Q: The target is ribosomal RNA large subunit methyltransferase H from Campylobacterales.

Target sequence: MKIHIFTISKGADSMFLESSKHYLDSIKGFNVSVEVQDIWTKNVAKAQKADSNVARVSYTQAFSKHLDSKSILLDAGGKKYDSINFAKNLEHCLQNGGAKFFIAGAFGFESNLLKAHNCVSLSDLTLSHSLAKIVLLEQIYRAISIINKHPYHK

Starting nanobody, numbered sequentially along the chain: QVQLQESGGGLVQPGGSLRLSCAASGRITSDYFGSWFRQAPGKEREFVAVAMGSDGSTFYADSVQGRFTVSRDDAKNTVYLQMNSLKPEDTAVYYCAITQDDDDDDFYTYWGQGTQVTVSA

Predicted complex (target, then binder):
């Protein structure tokens, strides 16, 4: 069973390398693989300097070959879950071909893209890209622990 | 150093057309973004359109989609904005911007001084 995480980022933040490895390794213990793809194109870099709307479009373009009807966009305005319901939702996704999570760059997603896809909120607070990725990895591990009745979730 | 000169603004009746030009001087990379912004009195500057790189990708603000066309003529280092079906709400100062590679793998945006477009009966 496979989970993809696509992000708009130049690469892993060195501050979070150990945390990321910890959760990725822990998730592998449940026979679930998580693949993180950090996407950074010249158009994304250039768009950041042009305008926030151009930046949002560049993220959509960068994600375009990965987006499908089952994609989950992380957005502060998305659906909020408690841990048990997040685990149920993730289990459903894994039973139906896996899960894809998308983390936009600093300016967020286009409004039309948000309307066209499932959206999940990790917090009402604005999280940095690197912190949002770590929170997502920890929440995936917690959800898988719940699914497999492992005591990580208390 | 890049310098930008807009032209083609003026007074036009509702439903009319104008074509804005933005001539760039200085060193221009082939994959630059050519953009248009506008600012009406008492409002913040807003995005209008962008031509992204040499592959012909374009993007428009919702308010101008289907009426405006942005293009590049790289032989002349010129960015155009064709404005059709103009409305009084399009009245603003229009600014050209070019975003391209600067030294040290960074990107920088250069701005023109603006050209007035006025749409009134």
């Amino acid at each position: 069973m496979k989970i993809h995480i696509f992000t708009i980022s130049k690469g892993a933040d060195s501050m979070f390398l150990e945390s990321s490895k910890h959760y990725l390794d822990s998730i592998k213990g449940f026979n679930v693989s998580v693949e993180v793809q950090d996407i950074w194109t010249k158009n994304v870099a250039k768009a950041q300097k042009a305008d926030s709307n151009v930046a949002r479009v560049s993220y959509t373009q960068a994600f375009s070959k990965h987006l499908d009807s089952k994609s989950i966009l992380l957005d502060a305005g998305g659906k909020k879950y408690d841990s048990i319901n997040f685990a149920k939702n993730l289990e459903h996704c894994l039973q139906n071909g896996g899960a894809k999570f998308f983390i936009a760059g600093a300016f967020g997603f286009e409004s039309n893209l948000l309307k066209a896809h499932n959206c999940v909120s990790l917090s009402d607070l604005t999280l940095s890209h690197s912190l949002a990725k770590i929170v997502l990895l920890e929440q995936i591990y917690r959800a898988i622990s719940i699914i497999n009745k492992h005591p990580y979730h208390k | 150093q890049v310098q930008l000169q807009e032209s083609g603004g003026g007074l036009v009746q509702p439903g009319g057309s104008l074509r804005l030009s933005c001539a760039a001087s200085g060193r221009i990379t082939s994959d630059y973004f050519g953009s248009w912004f506008r600012q009406a009195p008492g409002k913040e500057r807003e995005f209008v359109a962008v031509a992204m790189g040499s592959d012909g990708s374009t993007f428009y603000a919702d308010s101008v989609q289907g009426r405006f066309t942005v293009s590049r003529d790289d032989a002349k280092n010129t960015v155009y904005l064709q404005m059709n079906s103009l409305k009084p709400e399009d009245t603003a100062v229009y600014y050209c911007a070019i975003t391209q590679d600067d030294d040290d793998d960074d990107f920088y945006t250069y701005w023109g001084q603006g050209t007035q477009v006025t749409v009134s009966a």

A: All structures and outcomes here are computed, and none is measured in a lab.

Q: Before I order the binder substitutions D31E, F33R and V50I, are they predicted to hurt binding?

A: Yes, badly. In the starting binder's CDR1, D31 forms a salt bridge and a backbone hydrogen bond with target K46, while F33 lies against target N43, K46, A47 and V54. V50 in CDR2 meets target V54. The variant has no reliable placement, perhaps because arginine brings positive charge beside a lysine.

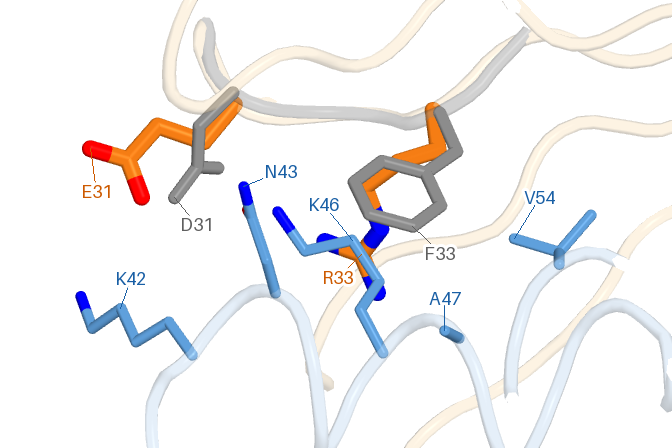
F33R and D31E overlaid on the earlier pose near target K46 and V54, with old side chains gray, new ones orange and target residues blue. Here and below, any dashes link polar atoms that lie close in one sampled model; the discussion ignores those that don't recur across predictions.

Q: Do F33V, T99E and T109V make the modelled association less stable?

A: Yes, far less. In the starting CDR3, T99 rests on target K46 and K49, and T109 hydrogen-bonds to the K49 backbone. Glutamate might seem suited to lysines, but no dependable pose emerges, and the three effects cannot be separated.

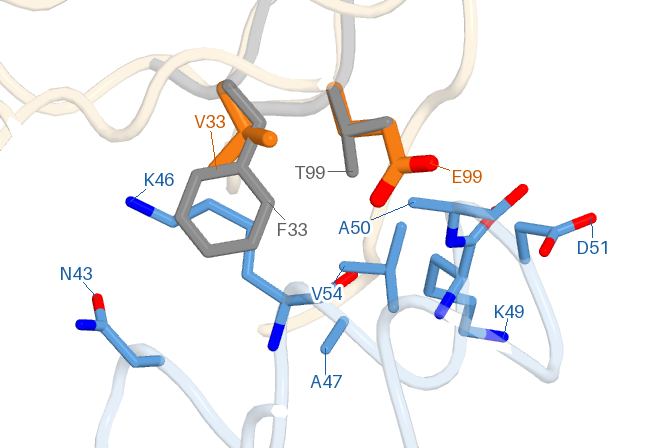
F33V and T99E overlaid on the earlier pose near target K46, K49 and V54.

Q: Judge D31N, Y32N and F107T: does predicted binding drop?

A: No, it holds steady. N31 loses the salt bridge to target K46, and N32 loses a marginal contact with it. In CDR3, the smaller T107 gives up target A45 but keeps K46 and K49. A new hydrogen bond from binder D62 to target N112 may compensate. The starting design stays.

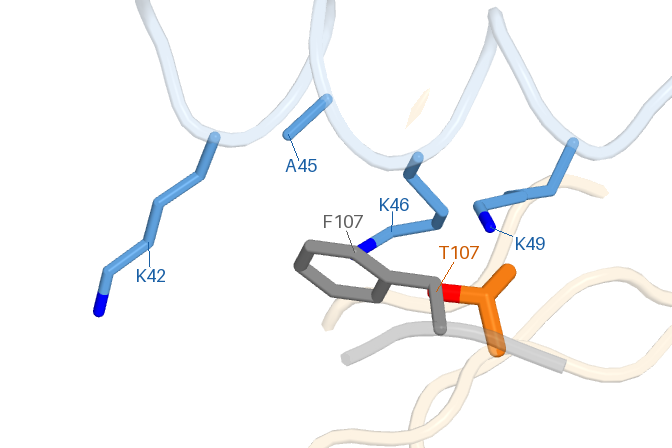
F107T beside target A45, K46 and K49.

Q: Are F33R and T109K expected to weaken the interaction?

A: Yes, greatly, leaving no trustworthy pose. Both add positive charge where the original residues meet target K46 and K49, so repulsion is plausible.

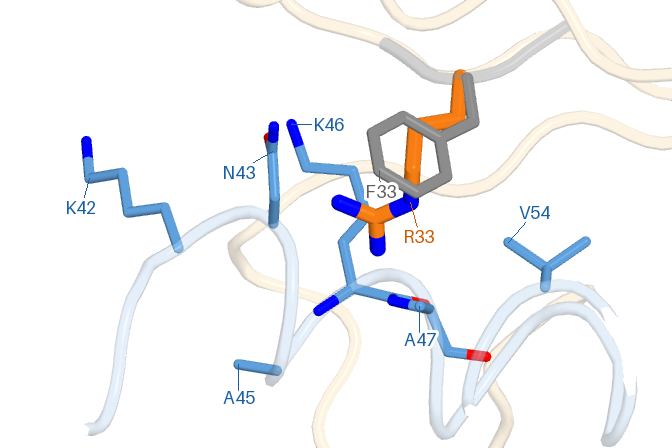
F33R overlaid on the earlier pose near target N43, K46 and A47.

Q: Would F33Q with T109D hurt predicted binding?

A: Yes, severely, and the binder cannot be placed with confidence. Neither adds positive charge, so repulsion from lysines cannot explain this trial. Losing the nonpolar surface against target A47 and V54 may matter.

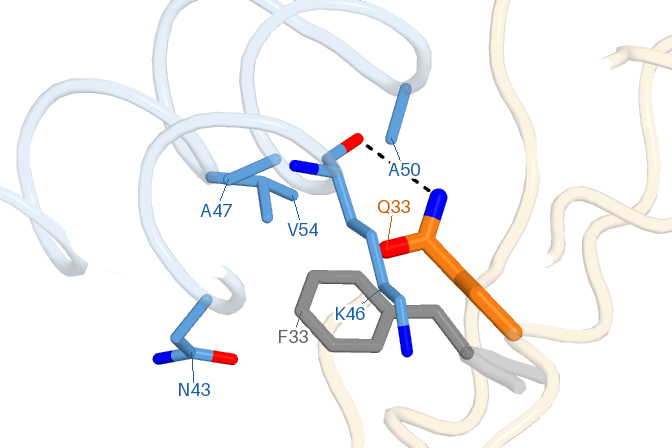
F33Q beside target K46, A47 and V54.

Q: Do F33I, M52F and T109V destabilize the predicted complex?

A: No, it becomes more stable. In CDR2, M52 met only target Q61, whereas F52 spans N43, V57, S58 and Q61. I33 keeps target K46 and A47, and V109 trades its hydrogen bond for packing against target K49 and A50. Binder S54 and D55 gain hydrogen bonds to target N43 and Q61, respectively.

Broader packing may explain the gain, though no substitution is isolated. All three carry forward into the best design so far.

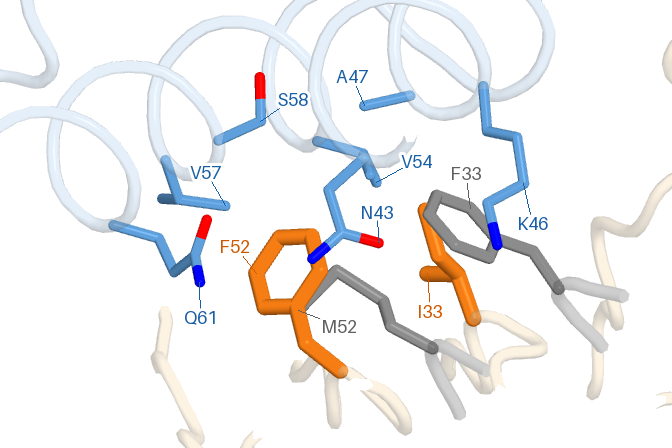
M52F and F33I among target N43, K46, A47, V57 and Q61.

Q: On that design, do I33V, S54T and D106W lower predicted binding?

A: Yes, sharply, with no credible pose. Valine shortens the side chain touching target K46 and A47, and threonine could crowd the hydrogen bond to target N43. Tryptophan adds bulk at a CDR3 position that had no steady contact. Any of them could be responsible.

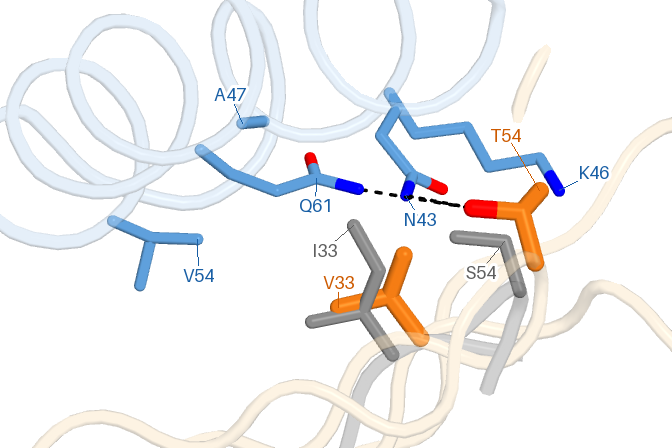
I33V and S54T near target N43, K46 and A47.

Q: Do D31A, F52Y and F107Y weaken the modelled interaction?

A: Yes, greatly, and the placement becomes uncertain. Alanine cannot form the salt bridge to target K46, although the earlier D31N variant managed without it. The new hydroxyls may fit poorly where binder F52 meets target V57 and binder F107 lies along target K42, A45, K46 and K49.

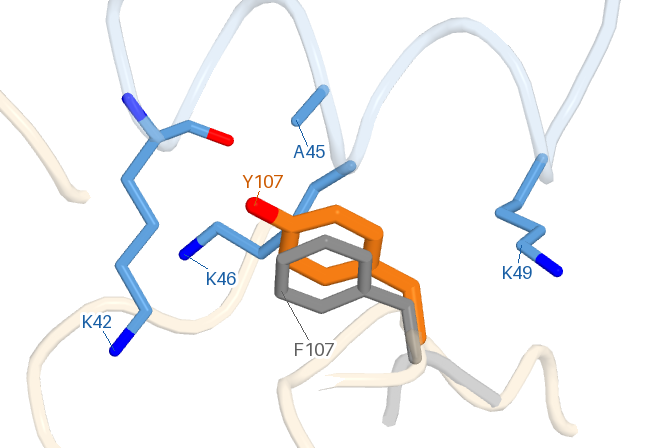
F107Y overlaid on the earlier pose near target K42, A45, K46 and K49.

Q: If I order F52M with T99F, should I expect binding to suffer?

A: No, the prediction is essentially neutral. M52 now reaches the same four target residues as F52, so those contacts do not require a ring. F99 moves from target K46 to A50 and V54. Binder D101 swaps its salt bridge with target K42 for bridges with K46 and K49, and binder S57 hydrogen-bonds to target Q61, while packing on target A45 and A47 is lost. The changes seem to balance, and neither substitution is kept.

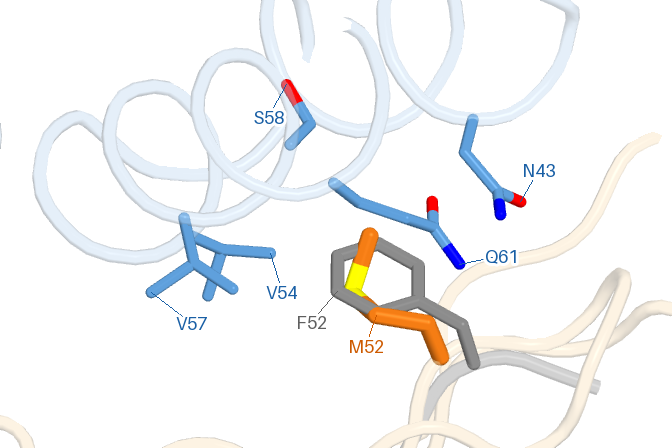
F52M beside target N43, V57, S58 and Q61.

Q: Do V50I, S54Y and V109A make the computed association less stable?

A: Yes, much less, with no clear pose. Binder V50 only grazed target V54 and V57. Tyrosine may be too large to preserve serine's hydrogen bond to target N43, and alanine offers less surface to target K49 and A50.

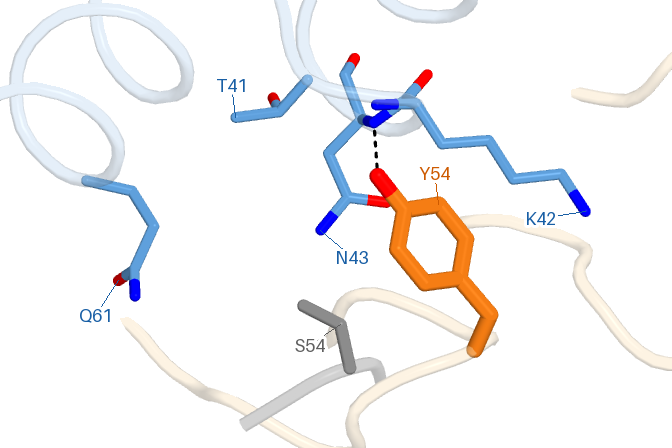
S54Y near target K42, N43 and Q61.

Q: Judge I33Y, S54N and F59L: does predicted binding fall?

A: Yes, steeply. In CDR2, F59 covered target V57, T60 and Q61, which leucine may do less well. The other substitutions alter the contacts with target K46, A47 and N43. Without a reliable pose, the cause remains open.

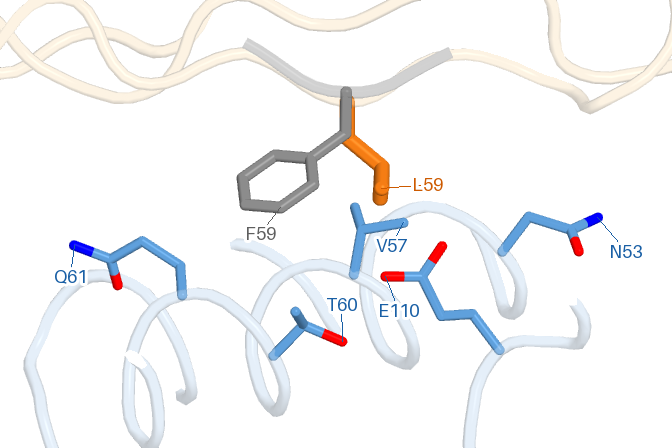
F59L overlaid on the earlier pose near target V57, T60 and Q61.

Q: Are F52G, S54Q and F107Y predicted to weaken the interaction?

A: Yes, greatly, and no convincing pose forms. Glycine removes the side chain spanning target N43 to Q61, and glutamine lengthens the hydrogen-bonding partner of N43. F107Y appears in a second large loss, again with other substitutions.

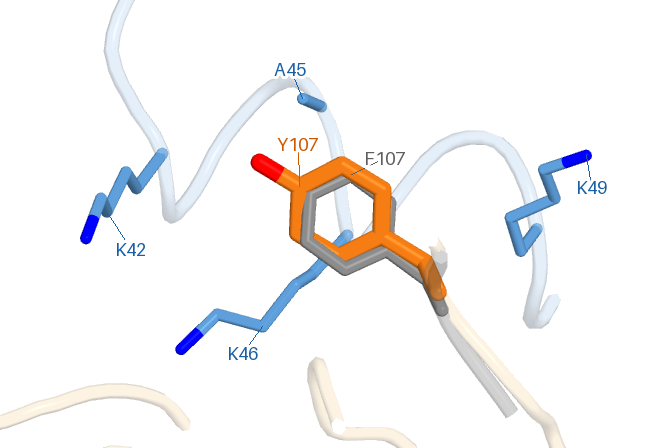
F107Y beside target K42, A45, K46 and K49.

Q: Would Y32F, F52R and D106S hurt modelled binding?

A: Yes, badly, leaving the pose unresolved. Binder Y32 only brushed target K46, and D106 had no steady partner. That makes arginine the likeliest cause, since it puts a charge where phenylalanine packed on target V57.

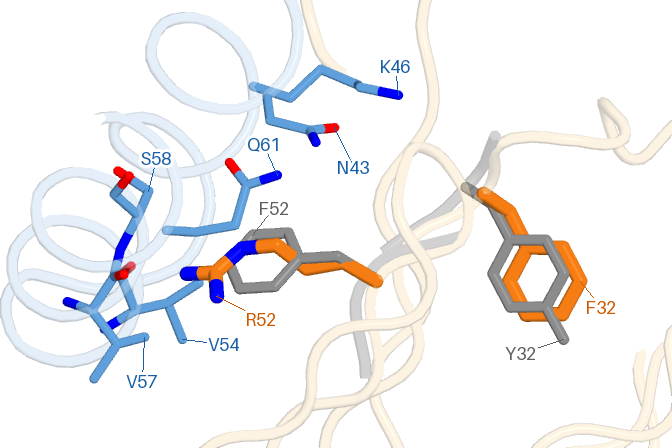
F52R and Y32F overlaid on the earlier pose near target K46, V57 and Q61.

Q: Do D31Y and F59D destabilize the predicted association?

A: Yes, severely, with no dependable placement. Tyrosine gives up the salt bridge to target K46. Aspartate replaces the ring over target V57, T60 and Q61 with a small charged group, probably a poor match for that uncharged patch.

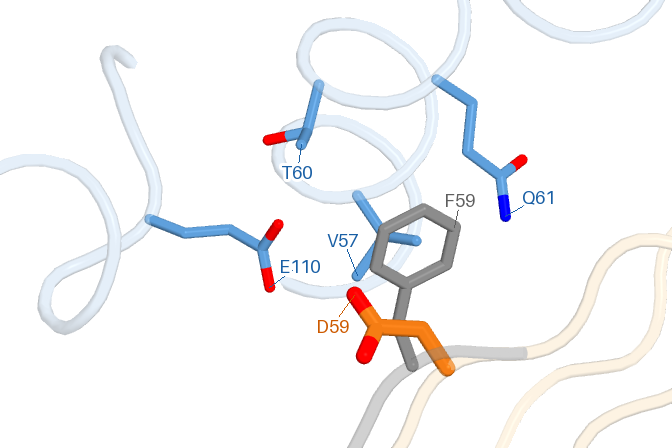
F59D near target V57, T60, Q61 and E110.

Q: Judge D103E with F107V: does predicted binding drop?

A: No, it climbs. Position 103 in CDR3 has no steady target contact before or after. V107 keeps target K46 and K49 but gives up K42 and A45, and binder D101 loses its salt bridge to target K42. These contacts do not explain the gain. Both substitutions are kept.

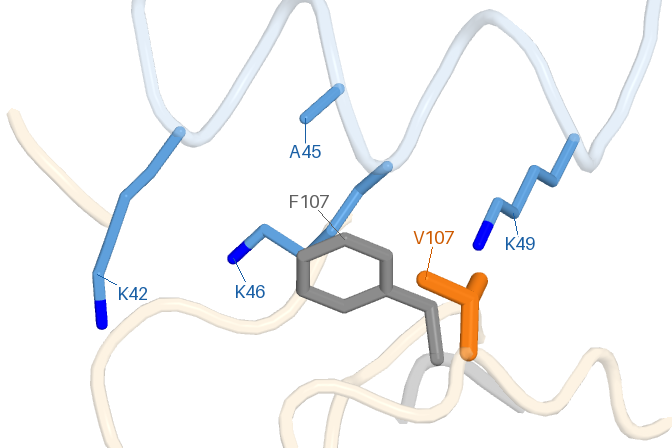
F107V beside target K42, A45, K46 and K49.

Q: Which design is best overall?

A: The one carrying F33I, M52F, D103E, F107V and T109V. It is predicted to bind far better than the start, with moderate confidence in its interface.

Final sequence: QVQLQESGGGLVQPGGSLRLSCAASGRITSDYIGSWFRQAPGKEREFVAVAFGSDGSTFYADSVQGRFTVSRDDAKNTVYLQMNSLKPEDTAVYYCAITQDDEDDDVYVYWGQGTQVTVSA

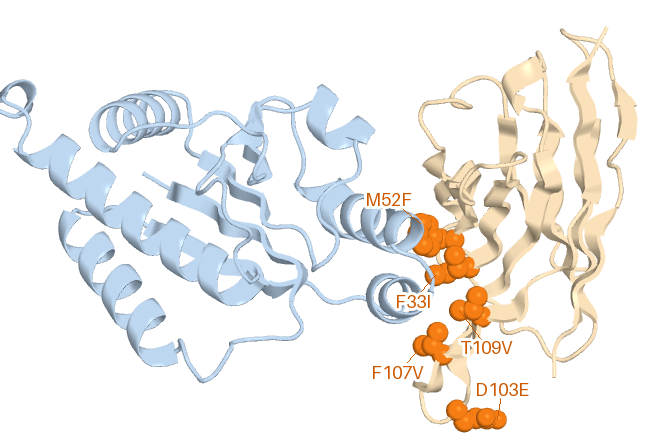
The final complex, with the target pale blue, the binder pale orange and the changed side chains as orange spheres.

Q: What does this target want from a binder?

A: The predictions favor nonpolar packing on a mostly helical site. Binder I33, V107 and V109 cover target K46, A47, K49 and A50, where modest branched side chains suffice. Binder positions 52 and 59 suit large hydrophobic residues over target V57 and Q61: phenylalanine at both, or possibly methionine at 52. Framework F37 and F47 add packing on target D51, N53 and V54.

Polar contacts surround this core. Binder D31 pairs with target K46, S54 with N43, D55 with Q61, and D62 with N112 and K115.

The predictions argue against positive charge near the target's lysines, polar or charged residues at binder positions 33, 52 and 59, larger residues at 54, and tyrosine at 107. Every trial combines substitutions, so each of these preferences is an inference.